Biochemist: The target is a bacterial restriction endonuclease subunit S: MVRLLIFFPPPPPPPRCKTFDQSSVEYVELGELLNYEQPSKYLVESVEYDDKFTTPVLTAGKTFVLGYTSDTDGIYAASFAEPVIIFDDFTTAFKWVEFPFKAKSSAMKIITPKSGSRINIRYIYYAMKTIPYSPQDHARQWIRVYSRLRIPVPPLETQHEIVDILDKFDALVNDLSIGLPAEINARRRQYEYYRDRLLTFKEAV

The starting minibinder is: MYSEFFEALKEAIENGDPEDANEVIKIFILKALMNGNTPEEIKKGLKDFSKELGGISSEFKSIFEKILEILS

Predicted starting complex, target first:
């Protein structure tokens, strides 16, 4: 069987195309790659939210942005250069954040790369989306279970290449709304507004 | 894997959640790459699957063309 494939191999891919090598990839526990931090220093104190303020209050759940706070202390300084993953320790929902924020609840953990790990945190974020896990109970998930889940971790260069491919699809967000009914488009435009305010835009200049 | 992708993409679009739809696309591409497929092989698989469905509905046509373009 294998010998027949040797007679007429498909043309080799271009030498500079680095693909995911399943035969040599290492599966690594998330807890070996990532730290988690309690949000206690960053918990929102003001009870009134107003869109005129600039600091978002986040959850990792369906309502990503709860509102904007007048709080000026205890703001987590996430940025494009130092992004984080926010993680709900009970539901295992998680979101990508590259802008300053405050946390609504102590259930929301802040996930960052471990010192010395050879990871692209954006690759790790995407790989986490492929994990088929659902919580079985009402207990905290990261320390007990989730940090022990494994993901494939290719060489760092391959992680970067995968992220570069995936990030090209960010340009589709506007196109994804074009063929939709007007009502659905109105909800999408509201969502884009909040996303745009929460994400650090790359200034063209 | 392709049928599950198309059903998830359709649901996200119909729910009016363009960020979720974009994420469905990216996770599909990632899973295909993790399985050892090249971008060219993924593109071919998408085309072949579309023919099995009797073509792409008009509401997805421009999105599908953009996915294929990005993979090119």
């Amino acid at each position: 069987m294998v010998r027949l494939l040797i007679f007429f191999p498909p043309p080799p891919p271009p030498p500079r195309c680095k693909t995911f090598d399943q035969s040599s990839v290492e599966y690594v526990e998330l807890g070996e790659l990532l730290n988690y931090e309690q949000p206690s220093k960053y918990l929102v104190e003001s009870v009134e939210y107003d869109d005129k303020f600039t600091t978002p209050v986040l959850t990792a759940g369906k309502t990503f942005v709860l509102g904007y706070t007048s709080d000026t202390d205890g703001i987590y300084a996430a940025s494009f250069a130092e992004p984080v993953i926010i993680f709900d320790d009970f539901t295992t929902a998680f979101k990508w954040v590259e802008f300053p924020f405050k946390a609504k609840s102590s259930a929301m953990k802040i996930i960052t790369p471990k010192s010395g790990s050879r990871i692209n945190i954006r690759y790790i974020y995407y790989a986490m989306k492929t994990i088929p896990y659902s919580p079985q109970d009402h207990a905290r998930q990261w320390i007990r279970v989730y940090s022990r889940l494994r993901i494939p971790v290719p060489p760092l260069e391959t992680q970067h290449e995968i992220v570069d491919i995936l990030d090209k699809f960010d340009a589709l967000v506007n196109d994804l709304s074009i063929g939709l009914p007007a009502e659905i488009n109105a909800r999408r435009r509201q969502y884009e507004y909040y996303r745009d305010r929460l994400l650090t835009f790359k200034e063209a200049v | 894997m392709y049928s599950e992708f198309f059903e998830a993409l359709k649901e996200a679009i119909e729910n009016g959640d363009p960020e979720d739809a974009n994420e469905v696309i990216k996770i599909f591409i990632l899973k295909a790459l993790m399985n050892g497929n090249t971008p060219e092989e993924i593109k071919k698989g998408l085309k072949d699957f579309s023919k099995e469905l009797g073509g792409i509905s008009s509401e997805f046509k421009s999105i599908f063309e953009k996915i294929l373009e990005i993979l090119s």

Structural biologist: Every structure and binding effect here is predicted by computation, not measured.

Biochemist: Does the binder mutant Glu23Asp/Ile29Val/Met34Lys/Asn35Tyr bind more tightly than the starting design?

Structural biologist: No, far less tightly, by prediction. Originally, binder Glu23 forms a salt bridge with target Lys129, while Ile29 and Met34 cover hydrophobic target residues, including Phe169 and Phe20 respectively. Shrinking one nonpolar side chain and charging the other may be costly, but the mutant cannot be placed reliably. The start remains the working design.

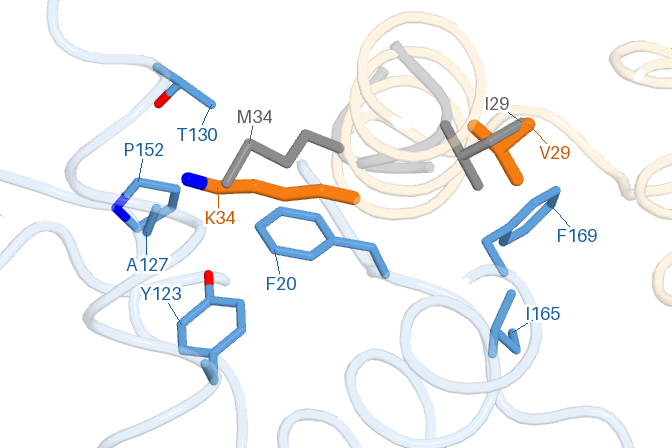
Met34Lys and Ile29Val near target Phe20, Pro152 and Phe169, overlaid on the earlier pose, with old side chains gray, new ones orange and target residues blue. Only one of the repeated predictions is pictured each time, with dashes for its possible hydrogen bonds; the discussion ignores those that don't recur across predictions.

Biochemist: Thr38Leu/Ile63Asn: good idea or bad idea for binding?

Structural biologist: Bad idea; predicted binding drops sharply. Binder loop residue 38 loses target Thr19. In helix 4, Ile63 rests against target Leu176, whereas polar asparagine only grazes target Leu172. The binder shifts, perhaps for want of that hydrophobic support.

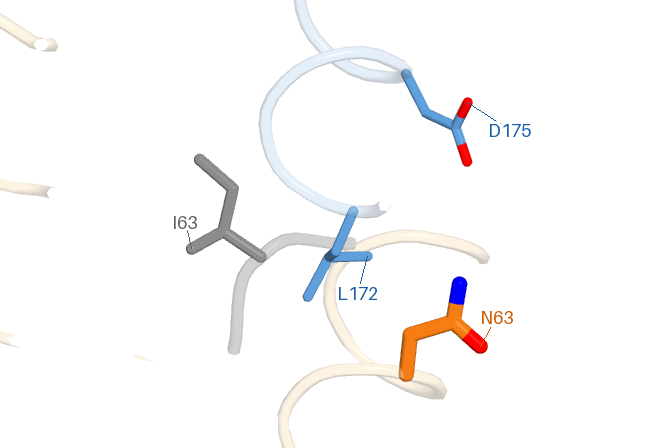
Ile63Asn near target Leu172 and Asp175, with the old binder overlaid on the new pose.

Biochemist: What would you expect Glu23Leu/Leu33Ile/Pro39Ala/Lys66Glu to do to binding strength?

Structural biologist: Probably weaken it greatly, with no dependable complex predicted. Leucine cannot keep binder Glu23's salt bridge to target Lys129 or its hydrogen bond to target Tyr125. The other swaps alter residues beside target Ile162, Ile165 and Leu172, so the blame cannot be assigned.

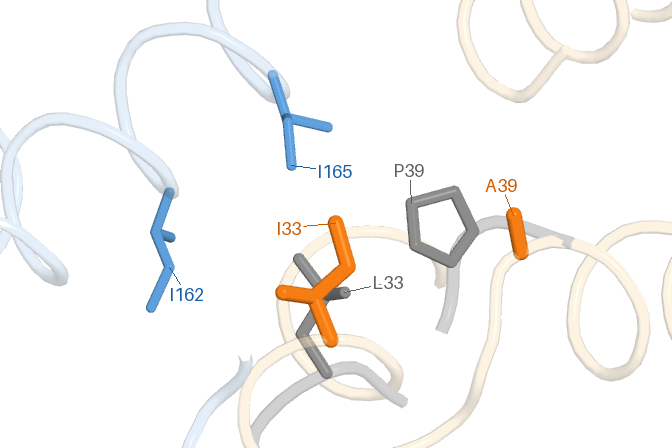
Leu33Ile and Pro39Ala near target Ile162 and Ile165, overlaid on the earlier pose.

Biochemist: Could Lys31Arg/Ile70Leu boost binding?

Structural biologist: No, a large reduction is predicted. Binder residue 31 loosens its contact with target Thr130, while Leu70 meets target Lys168, Phe169 and Leu172 as isoleucine does. The binder moves, and its Lys26 loses a hydrogen bond to target Tyr126. The local changes hardly explain so large a loss.

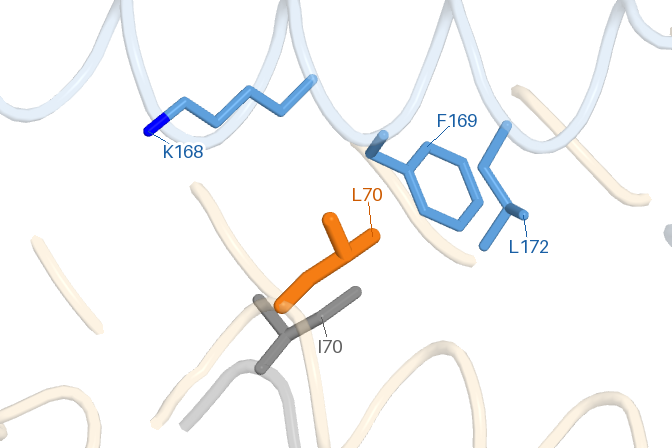
Ile70Leu beside target Lys168, Phe169 and Leu172.

Biochemist: Briefly: Ile29Lys/Met34Ile and binding?

Structural biologist: Severely impaired in the prediction, with no trustworthy placement. Both sit in binder helix 2. Lysine would bring a charge against target Leu166 and Phe169, and branched isoleucine may not follow methionine's reach toward target Phe20, Ala127 and Pro152. Either could hurt.

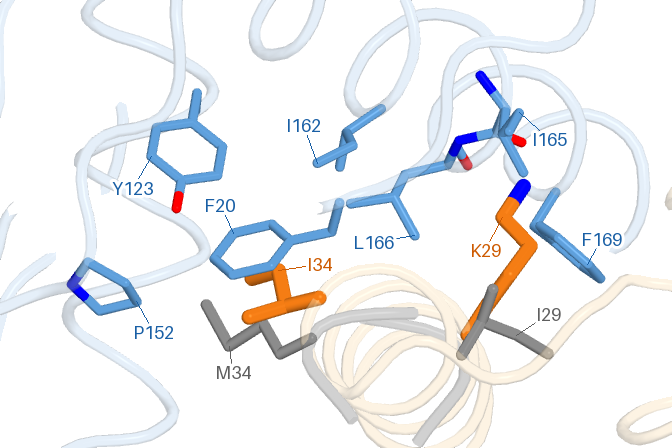
Met34Ile and Ile29Lys near target Phe20, Pro152, Leu166 and Phe169, overlaid on the earlier pose.

Biochemist: Can Glu19Met/Ile29Asp/Pro39Asp/Ile63Tyr out-bind the working design?

Structural biologist: No, it is predicted to fall far short, and its new contacts are uncertain. Methionine forfeits binder Glu19's salt bridge with target Arg195, and Tyr63 adds bulk near target Leu176. Asp29 would face target Leu166 and Phe169, where stripping water from a carboxylate is probably expensive.

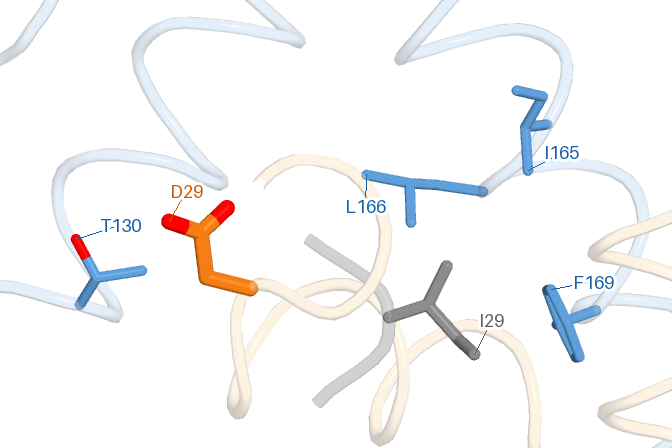
Ile29Asp near target Ile165, Leu166 and Phe169, overlaid on the earlier pose.

Biochemist: Does Asp17Leu/Lys66Phe bind more tightly than the working design?

Structural biologist: No, its computed binding is much weaker. Binder residue 17 has no lasting target contact either way. Phe66 keeps lysine's contact with target Leu172 and adds Phe169 and Val173, but the binder shifts, and its Glu19 leaves target Val173. A local hydrophobic gain may disturb the fit elsewhere.

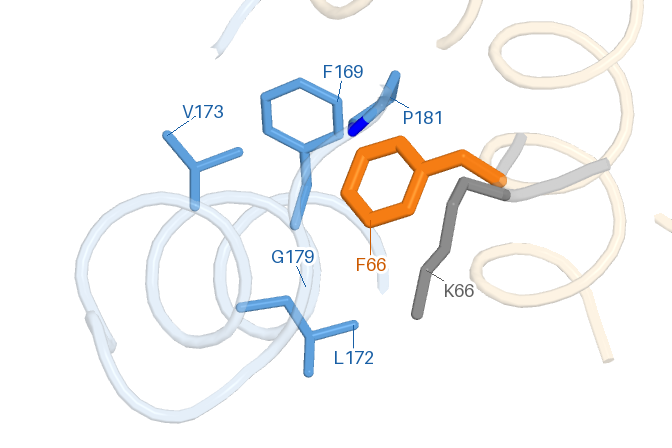
Lys66Phe near target Phe169, Leu172 and Val173, with the old binder overlaid on the new pose.

Biochemist: Lys26Met/Ile27Pro/Lys31Leu/Leu71His: good idea or bad?

Structural biologist: Bad; modelled binding falls steeply, leaving no credible arrangement. Binder Lys26 normally hydrogen-bonds to target Tyr126 and pairs with target Asp170, which methionine cannot replicate. Proline at 27 may distort helix 2, and histidine at 71 offers target Phe169 a more polar partner than leucine.

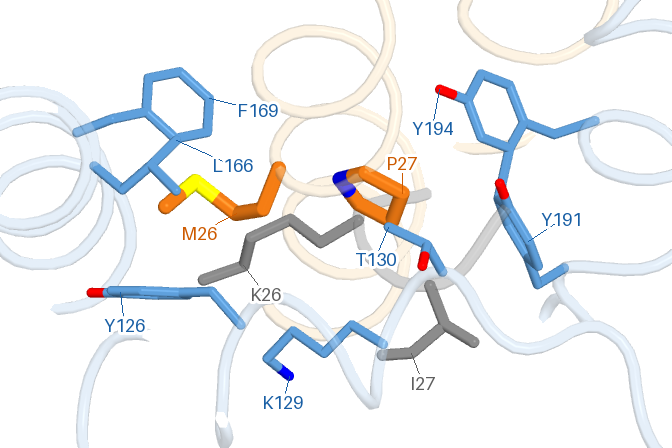
Lys26Met and Ile27Pro with target Tyr126, Lys129, Leu166 and Phe169.

Biochemist: What do you expect from Glu23Asp/Lys31Arg, if anything?

Structural biologist: I expect stronger binding, and this becomes the working design. Binder Asp23 keeps the salt bridge to target Lys129 but loses the Tyr125 hydrogen bond. Arg31 leaves target Thr130 and brushes Phe7 and Phe8. The binder resettles, its Met34 trading target Phe20 and Ala127 for neighbors including Phe8 and Pro154, which may be a better fit. Both swaps appear in earlier losing mutants, so context matters.

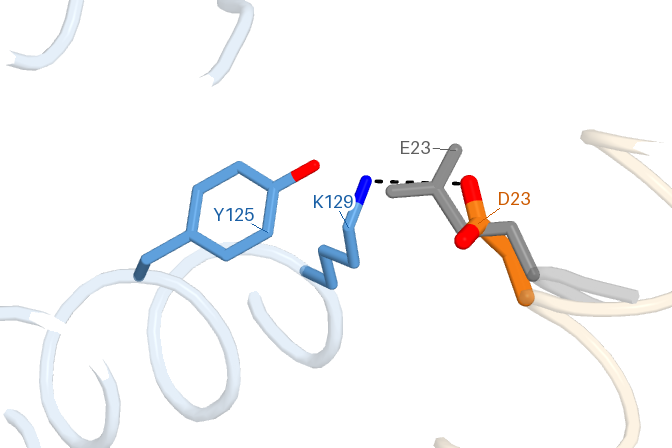
Glu23Asp beside target Tyr125 and Lys129.

Biochemist: Could Asp23Tyr/Ile25Asn/Met34Ile/Glu59Pro tighten the binder's hold?

Structural biologist: No, it is predicted to loosen it drastically, with no clear binding geometry. Target Lys129 loses its acidic partner, target Phe169 and Leu176 would face polar Asn25, and Ile34 offers less reach toward target Pro152. Proline replaces a residue touching target Ile178 and may strain binder helix 4. Any of these could contribute.

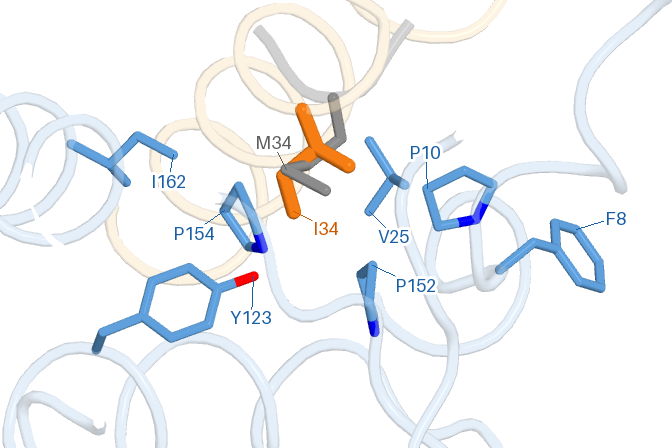
Met34Ile with target Phe8, Val25, Pro152 and Pro154.

Biochemist: Briefly: Glu4Lys/Asp20Arg/Ile27Val/Met34Tyr and binding?

Structural biologist: Predicted to improve, so all four swaps enter the working design. Binder residues 4 and 20 make no consistent target contact before or after, and Val27 keeps target Lys129 and Thr130. Tyr34 gives up methionine's backbone hydrogen bond with target Gln22, but nestles against target Phe20, Tyr123 and Pro152 and hydrogen-bonds to Tyr123. A ring with a polar tip plausibly suits that aromatic patch, though its contribution is not isolated. Binder Arg31 also settles against target Thr130.

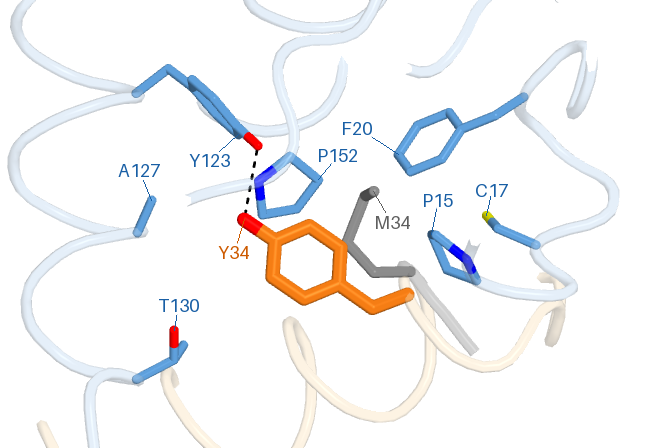
Met34Tyr among target Phe20, Tyr123 and Pro152.

Biochemist: Can Lys26Trp/Ile67Phe out-bind the working design?

Structural biologist: No, its predicted binding falls well short, and it finds no convincing position. Tryptophan removes binder Lys26's salt bridge with target Asp170, as methionine does earlier, suggesting that the charge matters. Both new rings might also crowd target Phe169, which Lys26 and Ile67 already touch.

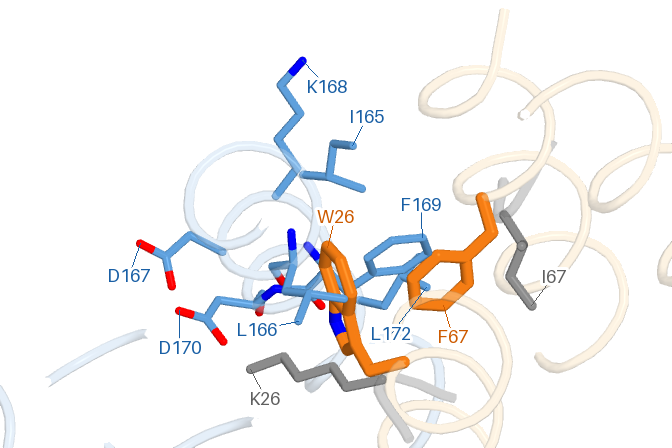
Lys26Trp and Ile67Phe near target Leu166, Phe169 and Asp170, overlaid on the earlier pose.

Biochemist: Does Pro18Trp/Ile25Gly bind more tightly?

Structural biologist: No, less tightly, as modelled. Binder Pro18 lies against target Leu176, Ser177 and Ile184; tryptophan keeps only Ser177 and adds Leu180. Ile25 covers target Phe169 and Leu176, whereas glycine scarcely reaches Phe169. Uncovering Leu176 may explain the loss, and glycine may also destabilize binder helix 2.

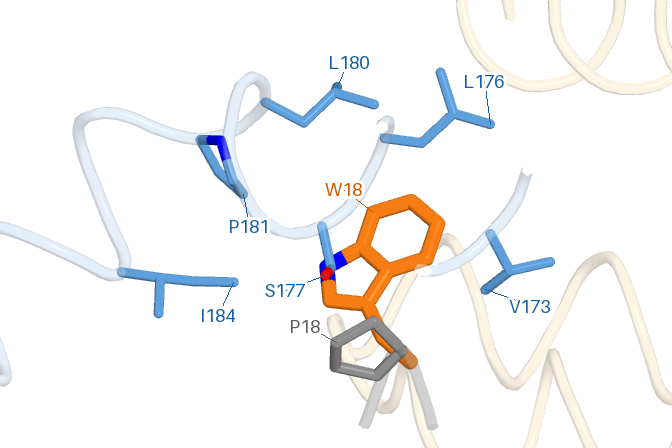
Pro18Trp near target Leu176, Ser177, Leu180 and Ile184.

Biochemist: Ile25Ala/Asn37Leu: good idea or bad?

Structural biologist: Bad; predicted binding drops. Binder Ala25 retains target Phe169 but loses Leu176, and loop residue 37 loses its faint contact with target Arg16 and Cys17. As the binder shifts, its Ile13 and Ala21 also leave Leu176. Alanine favors helices, so lost hydrophobic contact seems likelier than a weakened helix.

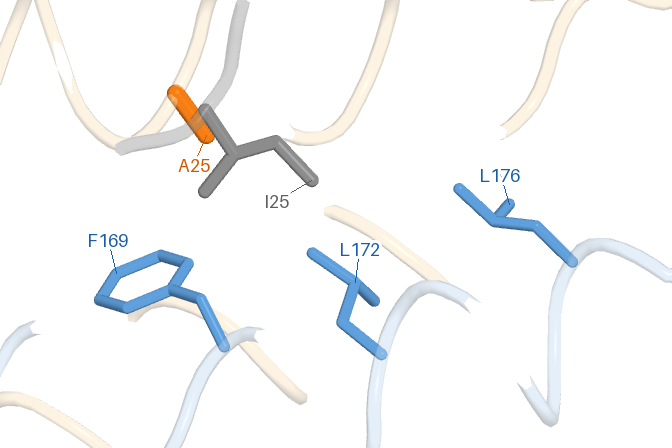
Ile25Ala beside target Phe169, Leu172 and Leu176.

Biochemist: What would you expect Asn22Leu/Ile25Met to do to binding?

Structural biologist: Probably weaken it greatly; the predicted complex is unreliable. Binder Asn22 touches target Val173 and Leu176 and hydrogen-bonds to the backbone of Phe169, a bond leucine's side chain cannot make. Flexible Met25 may also fit less snugly than isoleucine. Being hydrophobic is apparently not enough.

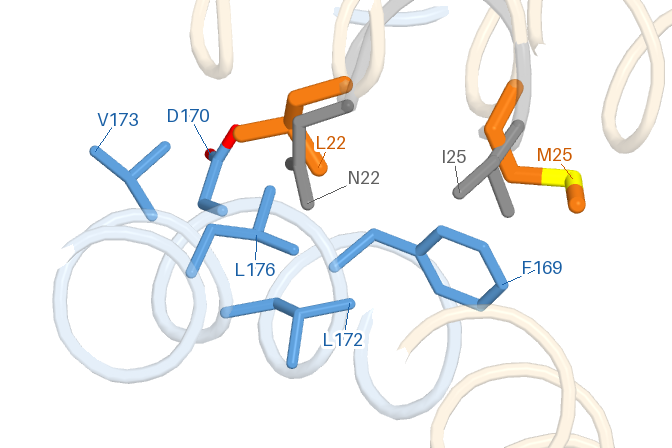
Asn22Leu and Ile25Met with target Phe169, Val173 and Leu176.

Biochemist: Which design comes out best overall?

Structural biologist: The one carrying Glu4Lys/Asp20Arg/Glu23Asp/Ile27Val/Lys31Arg/Met34Tyr, with a confidently modelled interface and far better predicted binding than the start: MYSKFFEALKEAIENGDPERANDVIKVFILRALYNGNTPEEIKKGLKDFSKELGGISSEFKSIFEKILEILS

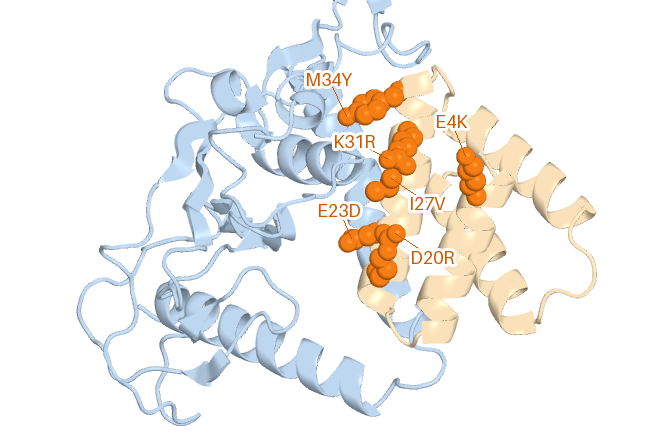
The whole final complex, with the target pale blue, the binder pale orange and side chains that differ from the start as orange spheres.

Biochemist: So what does this target want from a binder?

Structural biologist: The predictions favor close-fitting aliphatic side chains over target Leu166, Phe169, Leu172 and Leu176. The binder supplies Pro18, Ile25, Ile29 and Leu30 from helix 2, and Ile63, Ile67, Ile70 and Leu71 from helix 4. Around these, they favor asparagine at binder position 22 for the target backbone, aspartate at 23 for target Lys129, lysine at 26 for target Tyr126 and Asp170, arginine at 31 for target Thr130, and tyrosine at 34 for the patch around target Tyr123.

They disfavor mutants with a charge at binder position 29, a small or polar residue at 25, isoleucine or lysine at 34, aromatic bulk at 63, 66 or 67, lost salt bridges at 23 or 26, or new prolines in helices. Since every mutant combines swaps, each preference for a single position remains an inference.